The target was a reductase from Weissella, possibly a single domain of it. Its site comprised two helical stretches, the loop between them, and a neighbouring strand and loops.

Target sequence: MLIIVRKDQSKIVMGLLSYSPNLPDILAVQREYDWYQSDDNRDILLWRDENTHHFTVLLGVARVYNSLVIRRIVFSPEVQPKQKLKLGRKIYQALQSQYPDQVIMGSIATQKFVTKWRDMQ

Starting nanobody (VHH) sequence: QLQLVETGGGLVKPGGSLRLSCVVSGFESIFFHMAWVRQAPGKELEWVSSINVYFELTYYEDSVKGRFTISTDNAKNTLYLQMSSLKPEDTAVYYCARSVFGGYKFDYWGQGTQVTVSS

Predicted structure:
Amino acid sequence: MLIIVRKDQSKIVMGLLSYSPNLPDILAVQREYDWYQSDDNRDILLWRDENTHHFTVLLGVARVYNSLVIRRIVFSPEVQPKQKLKLGRKIYQALQSQYPDQVIMGSIATQKFVTKWRDMQ
Amino acid sequence: QLQLVETGGGLVKPGGSLRLSCVVSGFESIFFHMAWVRQAPGKELEWVSSINVYFELTYYEDSVKGRFTISTDNAKNTLYLQMSSLKPEDTAVYYCARSVFGGYKFDYWGQGTQVTVSS
Repeated sequence: MLIIVRKDQSKIVMGLLSYSPNLPDILAVQREYDWYQSDDNRDILLWRDENTHHFTVLLGVARVYNSLVIRRIVFSPEVQPKQKLKLGRKIYQALQSQYPDQVIMGSIATQKFVTKWRDMQ
Repeated sequence: QLQLVETGGGLVKPGGSLRLSCVVSGFESIFFHMAWVRQAPGKELEWVSSINVYFELTYYEDSVKGRFTISTDNAKNTLYLQMSSLKPEDTAVYYCARSVFGGYKFDYWGQGTQVTVSS
């Protein structure tokens, strides 16, 4: 289940961001968090597992024209590597439902994963 | 010099408890992601638990949730795994590891400590 982050969830968001590639310290995590909060076209989304109610995936997204660009994908340590593709496909379907007027795409860094998520195998 | 040293393993009966310790030296960053990983005889490595020390967030593999507790003592540079309600399936060598960015990729490992759960 995708949830748009509220202000009272900054600890879990920044905790998940700290597992992200290219964020080497707390200052980088804080700057990334602030970057999403500074523009109404940017959101942080959390995936809550329907069975455990844990937040297992963070997405950093930006709306650009008719596109929802997935700029950052972070899995919590609780997500096993073998589960990531199936989980990504569920997330992609939820994104389509929540943003029906948007073309879902990745950045240069994430498009490889987004393409795999879109494939309905 | 970066080192991780586990202690506290041993033989315990089903239903028993053990506390594993991992003494960490040579790490200067407060931005550590620490983990416990185990390997049973003839099996692949299995992630057990992780802690994000700075944000005080803990994560557990499903089969140990409610029975195991990960914690740290920053004054002693020590990571702990409190194990209770131990089962024969928990028999393994337990490794302390530092995880790098992006999940379960580990760049520093301890030598491991044997935990055996048997009647």

On the target, the helices supplied K11 to Y19 and I26 to Q30, while F75 led from the strand into a loop bearing P77 and E78. Numbering is sequential along each chain and follows no antibody scheme. All structures and effects on binding came from computational prediction, and none was measured.

The starting nanobody served as the current lead, and the first candidate carried H33→I in CDR1. The histidine had hydrogen-bonded to target S18 and rested against S18 and Y19. With isoleucine in place, the binder was predicted to bind worse. No reliable pose emerged, possibly because isoleucine offers neither a flat ring nor a hydrogen-bonding side chain.

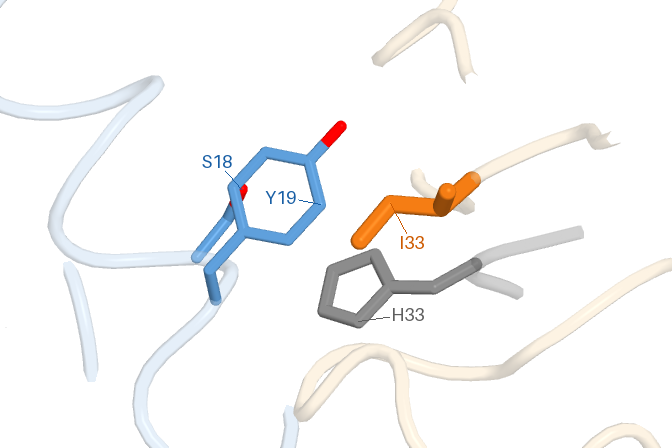
H33→I is shown beside target S18 and Y19, with the old side chain gray, the new one orange and target residues blue. Each close-up shows one of several predicted models, with close polar atoms joined by dashes; the text goes by what most predictions agree on, which may be fewer bonds.

The next candidate combined F31→P in CDR1 with N52→V in CDR2. F31 had covered target S18, P24, D25, I26 and V29, while N52 had hydrogen-bonded to target S18 and the G15 backbone. The predicted result was improved binding, and this became the current lead. P31 made no lasting contact, but V52 lay against target Y19. Binder F32 also reached target S18, and binder Y60 gained a backbone hydrogen bond to target E78. Valine may have suited the aromatic surface, although this pair alone could not assign credit.

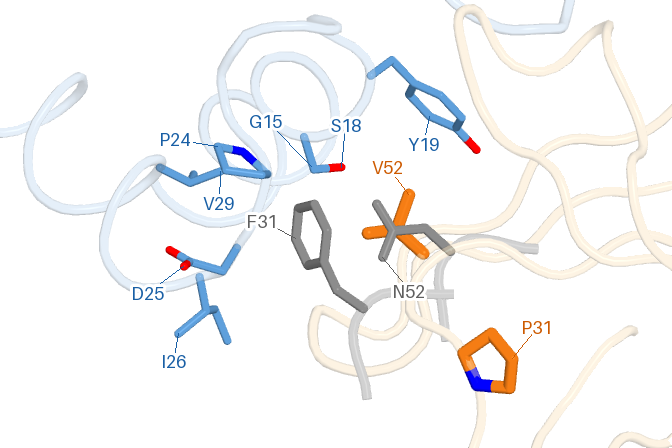
N52→V and F31→P are shown with target G15, S18, Y19, P24, D25, I26 and V29.

V52→T and Y59→K were tried together in CDR2, where both old residues had touched target Y19, and the tyrosine also L16, S76, P77 and E78. The variant was predicted to bind far less strongly than the current lead. It could not be placed with confidence. Both mutations brought polarity to a largely nonpolar patch, so either could have been responsible.

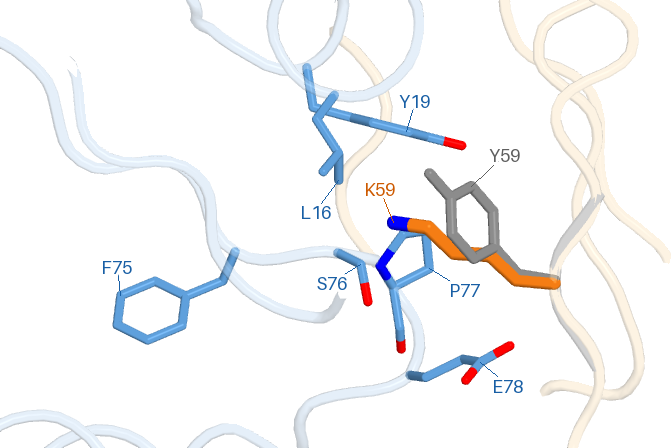
Y59→K is laid onto the earlier design's pose, near target L16, Y19 and F75 to E78.

L57→M changed a CDR2 leucine that had contacted target I12 and G15. With methionine in place, the binder was expected to bind better, and the mutation was carried forward. M57 kept both contacts and added target K11, with which binder E56 now formed a salt bridge. Binder F55 and Y59 gained target V29 and L16, respectively, though binder F32 and S50 lost contacts. The longer, unbranched chain probably fitted the helix surface more easily.

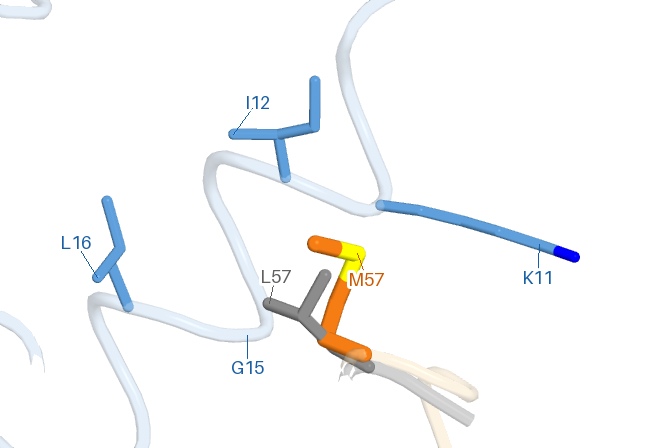
L57→M is shown with target K11, I12, G15 and L16.

F101→V replaced a CDR3 ring that by now spanned target S18, P24, D25, I26 and V29. The computed result was weaker binding. Valine reached only target P24, and binder G102 lost its backbone hydrogen bond to target S18. A small branched side chain apparently could not bridge this stretch.

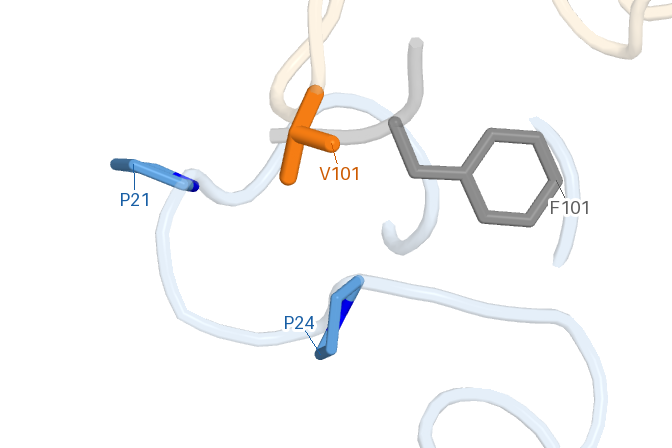
F101→V is shown near target P21 and P24, with the old binder laid onto the new pose.

Y54→K altered a CDR2 tyrosine that had leaned on target I26. This variant was modelled as binding far less strongly than the current lead. Lysine still touched I26, while binder M57 lost target G15. A charge may have been unwelcome beside isoleucine, but the contacts hardly explained so large an effect.

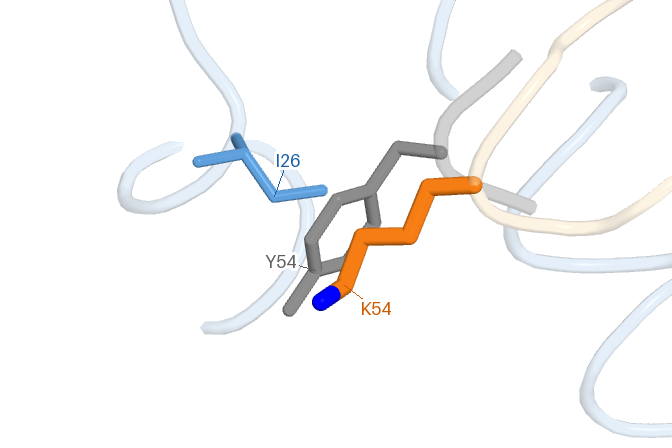
Y54→K is shown beside target I26.

Next door, F55→R replaced a ring lying over target M14, G15 and V29. With arginine there, predicted binding was far worse. No dependable pose was found, plausibly because this nonpolar patch could not compensate for burying a charge.

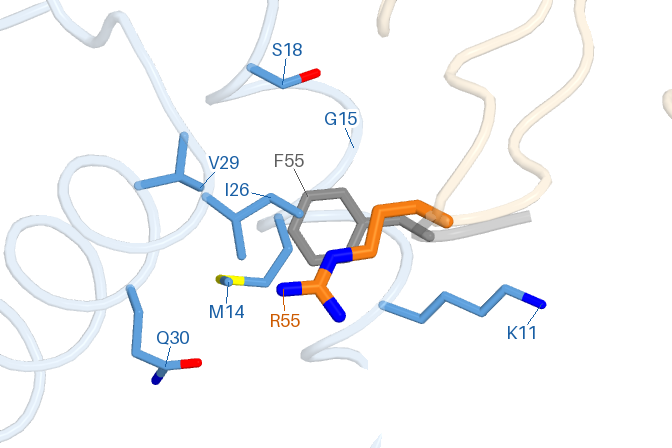
F55→R is shown among target residues including M14, G15, I26 and V29.

Y59→H changed the tyrosine that linked target L16 and Y19 with S76, P77 and E78. The predicted result was a large loss of binding. Histidine only grazed target Y19, S76 and E78, the pose shifted, and binder framework residue W47 left target P77 and E78. The smaller, more polar ring probably failed to fill the space between helix and loop.

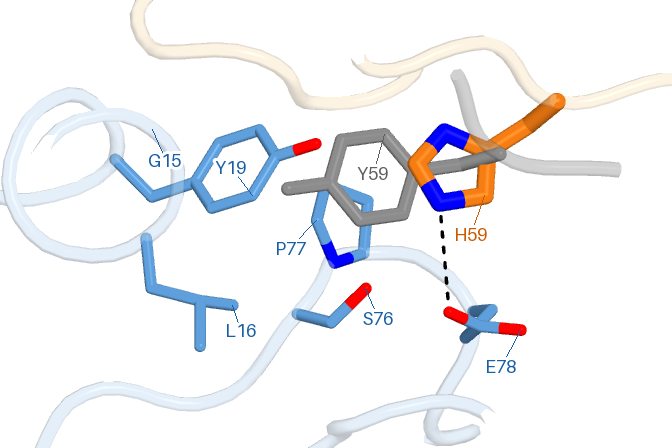
Y59→H is shown with target G15, L16, Y19 and S76 to E78.

Y59→W put a larger ring in place of the same bridging tyrosine. The variant was expected to bind far less strongly than the current lead. Tryptophan retained all five target partners, but binder Y60 lost its hydrogen bond, and binder M57 and F101 lost target G15 and D25, respectively. Despite gains at binder F32 and S50, the extra bulk may have unsettled the neighbours. Touching the same residues did not guarantee the same fit.

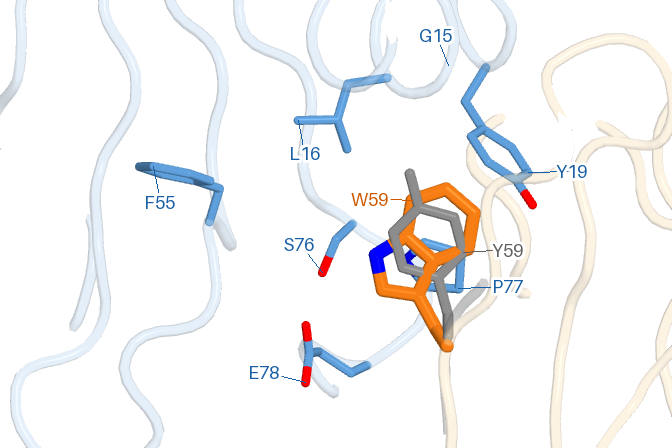
Y59→W is shown among target residues including L16, Y19 and S76 to E78.

S99→Y and Y104→E came together in CDR3. S99 had lacked a stable contact, whereas Y104 had touched target Y19 and P77 and hydrogen-bonded to the F75 backbone. With both in place, the binder was predicted to bind worse. Y99 reached target Y19, but E104 held no contact. The new ring perhaps failed to make up for the old one, though the mutations were not separated.

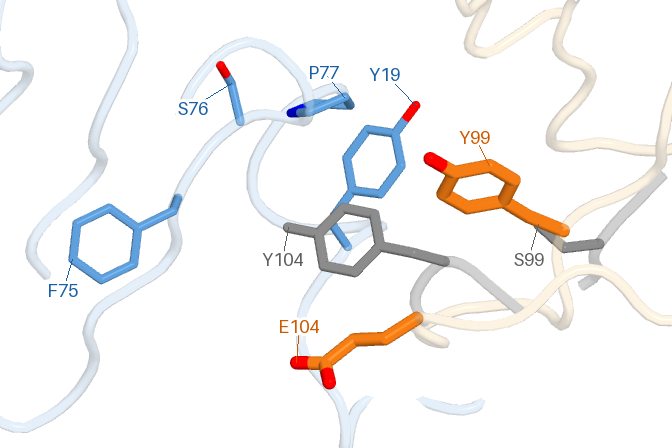
Y104→E and S99→Y are shown with target Y19, F75, S76 and P77.

M57→K replaced the methionine lying along target K11, I12 and G15. The modelled result was a steep fall in binding. The pose became uncertain. Lysine is similarly long and flexible, so its positive charge near target K11 and nonpolar I12 was a likely cause.

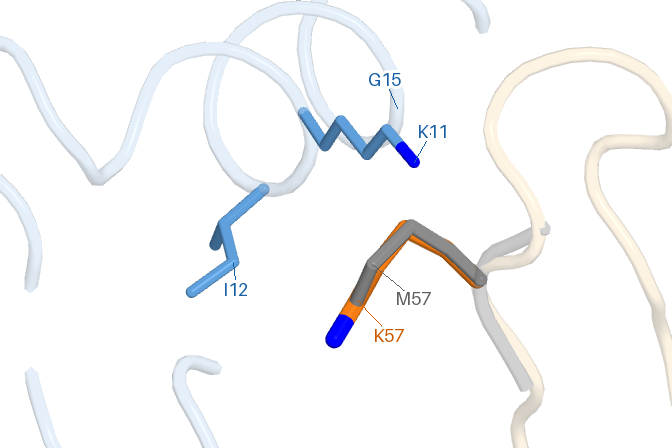
M57→K is shown with target K11, I12 and G15.

G103→Q added a side chain where CDR3 had only brushed target S18 and Y19. The variant was computed to bind less strongly than the current lead. Glutamine found no steady partner, although binder F32 regained target S18. The contacts gave no clear reason; the loop may have needed glycine's backbone freedom.

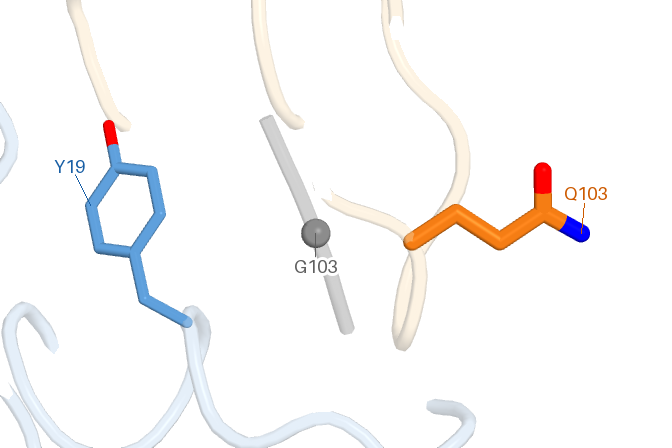
G103→Q is shown beside target Y19.

Y59→N exchanged the tyrosine between the target's Y19 helix and P77 loop for a short amide. With asparagine in place, predicted binding was far worse. It merely skimmed target Y19, H54 and E78, the binder moved, and its W47 again lost target P77 and E78. As with histidine, too little nonpolar surface seemed to remain.

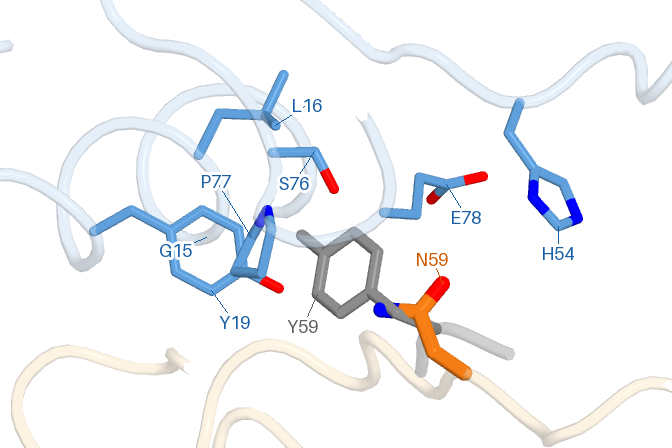
Y59→N is shown among target residues including Y19, H54, P77 and E78.

F101→P and G103→I changed both the broad contact with target S18, P24 to I26 and V29 and the glycine near target Y19. The expected result was weaker binding. P101 lightly touched target S18 to P21, and I103 made no stable contact. Binder G102 switched its backbone hydrogen bond from target S18 to Y19, while binder Y104 lost target Y19 and F75. Either mutation could have reshaped CDR3 by restricting its backbone.

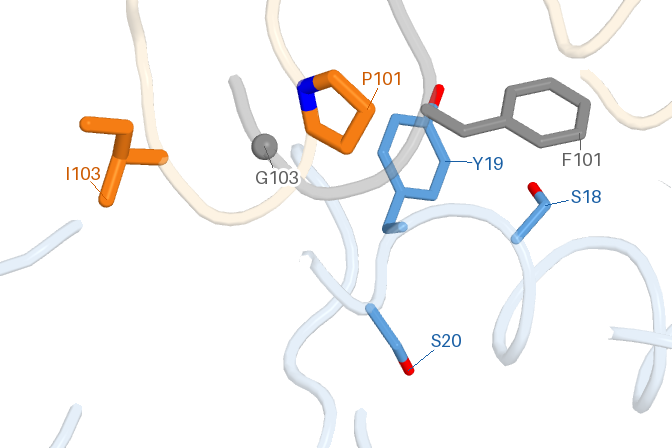
F101→P and G103→I are shown near target S18, Y19 and S20, with the old binder laid onto the new pose.

M57→N shortened the side chain that had followed target K11, I12 and G15. The variant was predicted to bind far less strongly than the current lead. Asparagine made only glancing contact there, and binder F101 lost target S18, P24 and D25. Poorer nonpolar packing in CDR2 may thus have loosened CDR3 too.

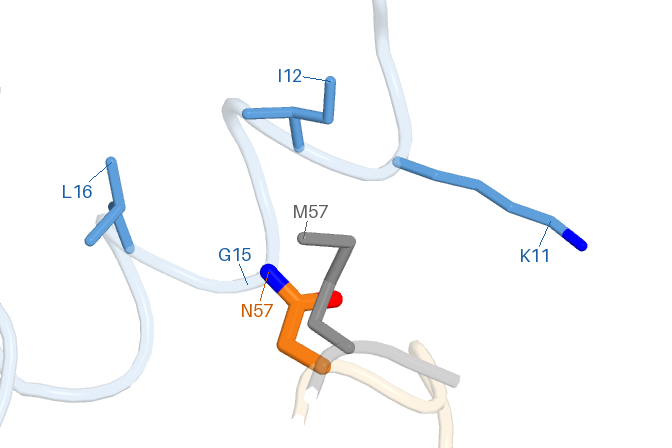
M57→N is shown with target K11, I12, G15 and L16.

P31→F returned phenylalanine to CDR1, where proline had scarcely reached target I26. With it in place, the binder was predicted to bind far better, and this became the current lead. F31 settled against I26, plausibly burying more nonpolar surface, though that contact only partly explained the size of the gain. The result also suggested that N52→V had driven the earlier paired improvement.

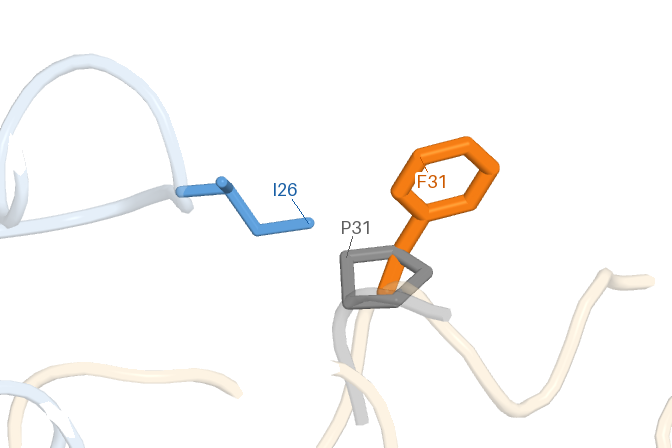
P31→F is shown beside target I26.

F55→I was paired with G102→Y. The phenylalanine had covered target M14, G15 and V29, and the glycine had shared a backbone hydrogen bond with target S18. The computed result was a large loss of binding. I55 kept only target M14, while Y102 preserved the hydrogen bond and added target Y19, S20 and P21. Binder F31 and F101 both lost target I26. The missing ring, the added bulk or both may have been to blame.

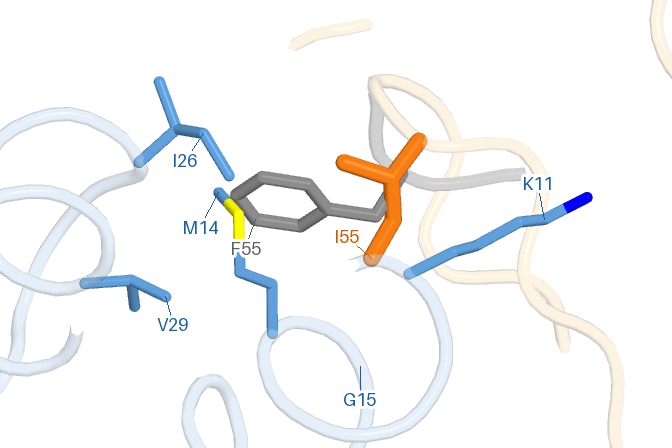
F55→I is shown with target K11, M14, G15, I26 and V29.

S50→W enlarged a CDR2 serine that had only just reached target Y19. The variant was expected to bind less strongly than the current lead. Tryptophan contacted target Y19 and P77, so lost contacts were no explanation. It may have crowded a surface already occupied by binder Y59 and Y104.

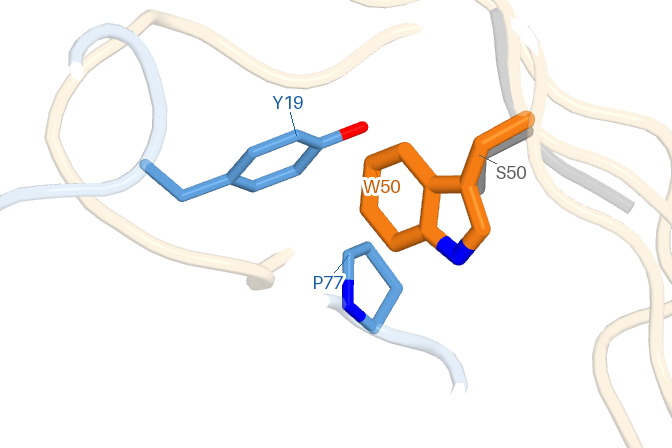
S50→W is shown with target Y19 and P77.

The best design overall was the P31→F candidate, which differed from the start only by N52→V and L57→M. It was predicted to bind far better than the start, with a confidently modelled interface.

Final sequence: QLQLVETGGGLVKPGGSLRLSCVVSGFESIFFHMAWVRQAPGKELEWVSSIVVYFEMTYYEDSVKGRFTISTDNAKNTLYLQMSSLKPEDTAVYYCARSVFGGYKFDYWGQGTQVTVSS

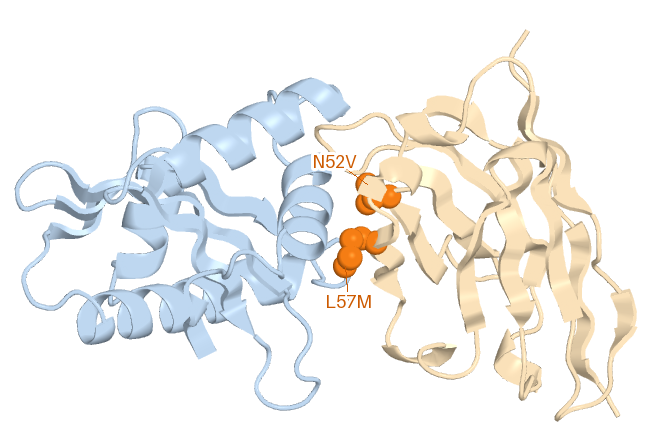
The whole final complex is shown with the target pale blue, the binder pale orange and side chains that differ from the start as orange spheres.

The predictions favored nonpolar side chains along the target's helices: on the binder, valine at 52 against target G15 and Y19, flexible methionine at 57, and aromatic rings at 31, 54, 55 and 101. At binder position 59 they favored tyrosine, bridging helix and loop, over both smaller and larger replacements. Polar anchors came from binder H33 and the G102 backbone at target S18, and from binder Y104 at the target F75 backbone. Binder framework residues W47, Y60 and K65 met target E78, the last through a salt bridge, but were never varied. The changes to avoid, by these predictions, were positive charge at binder positions 54, 55 and 57, smaller side chains at 57, 59 and 101, and added bulk at 50 and 103.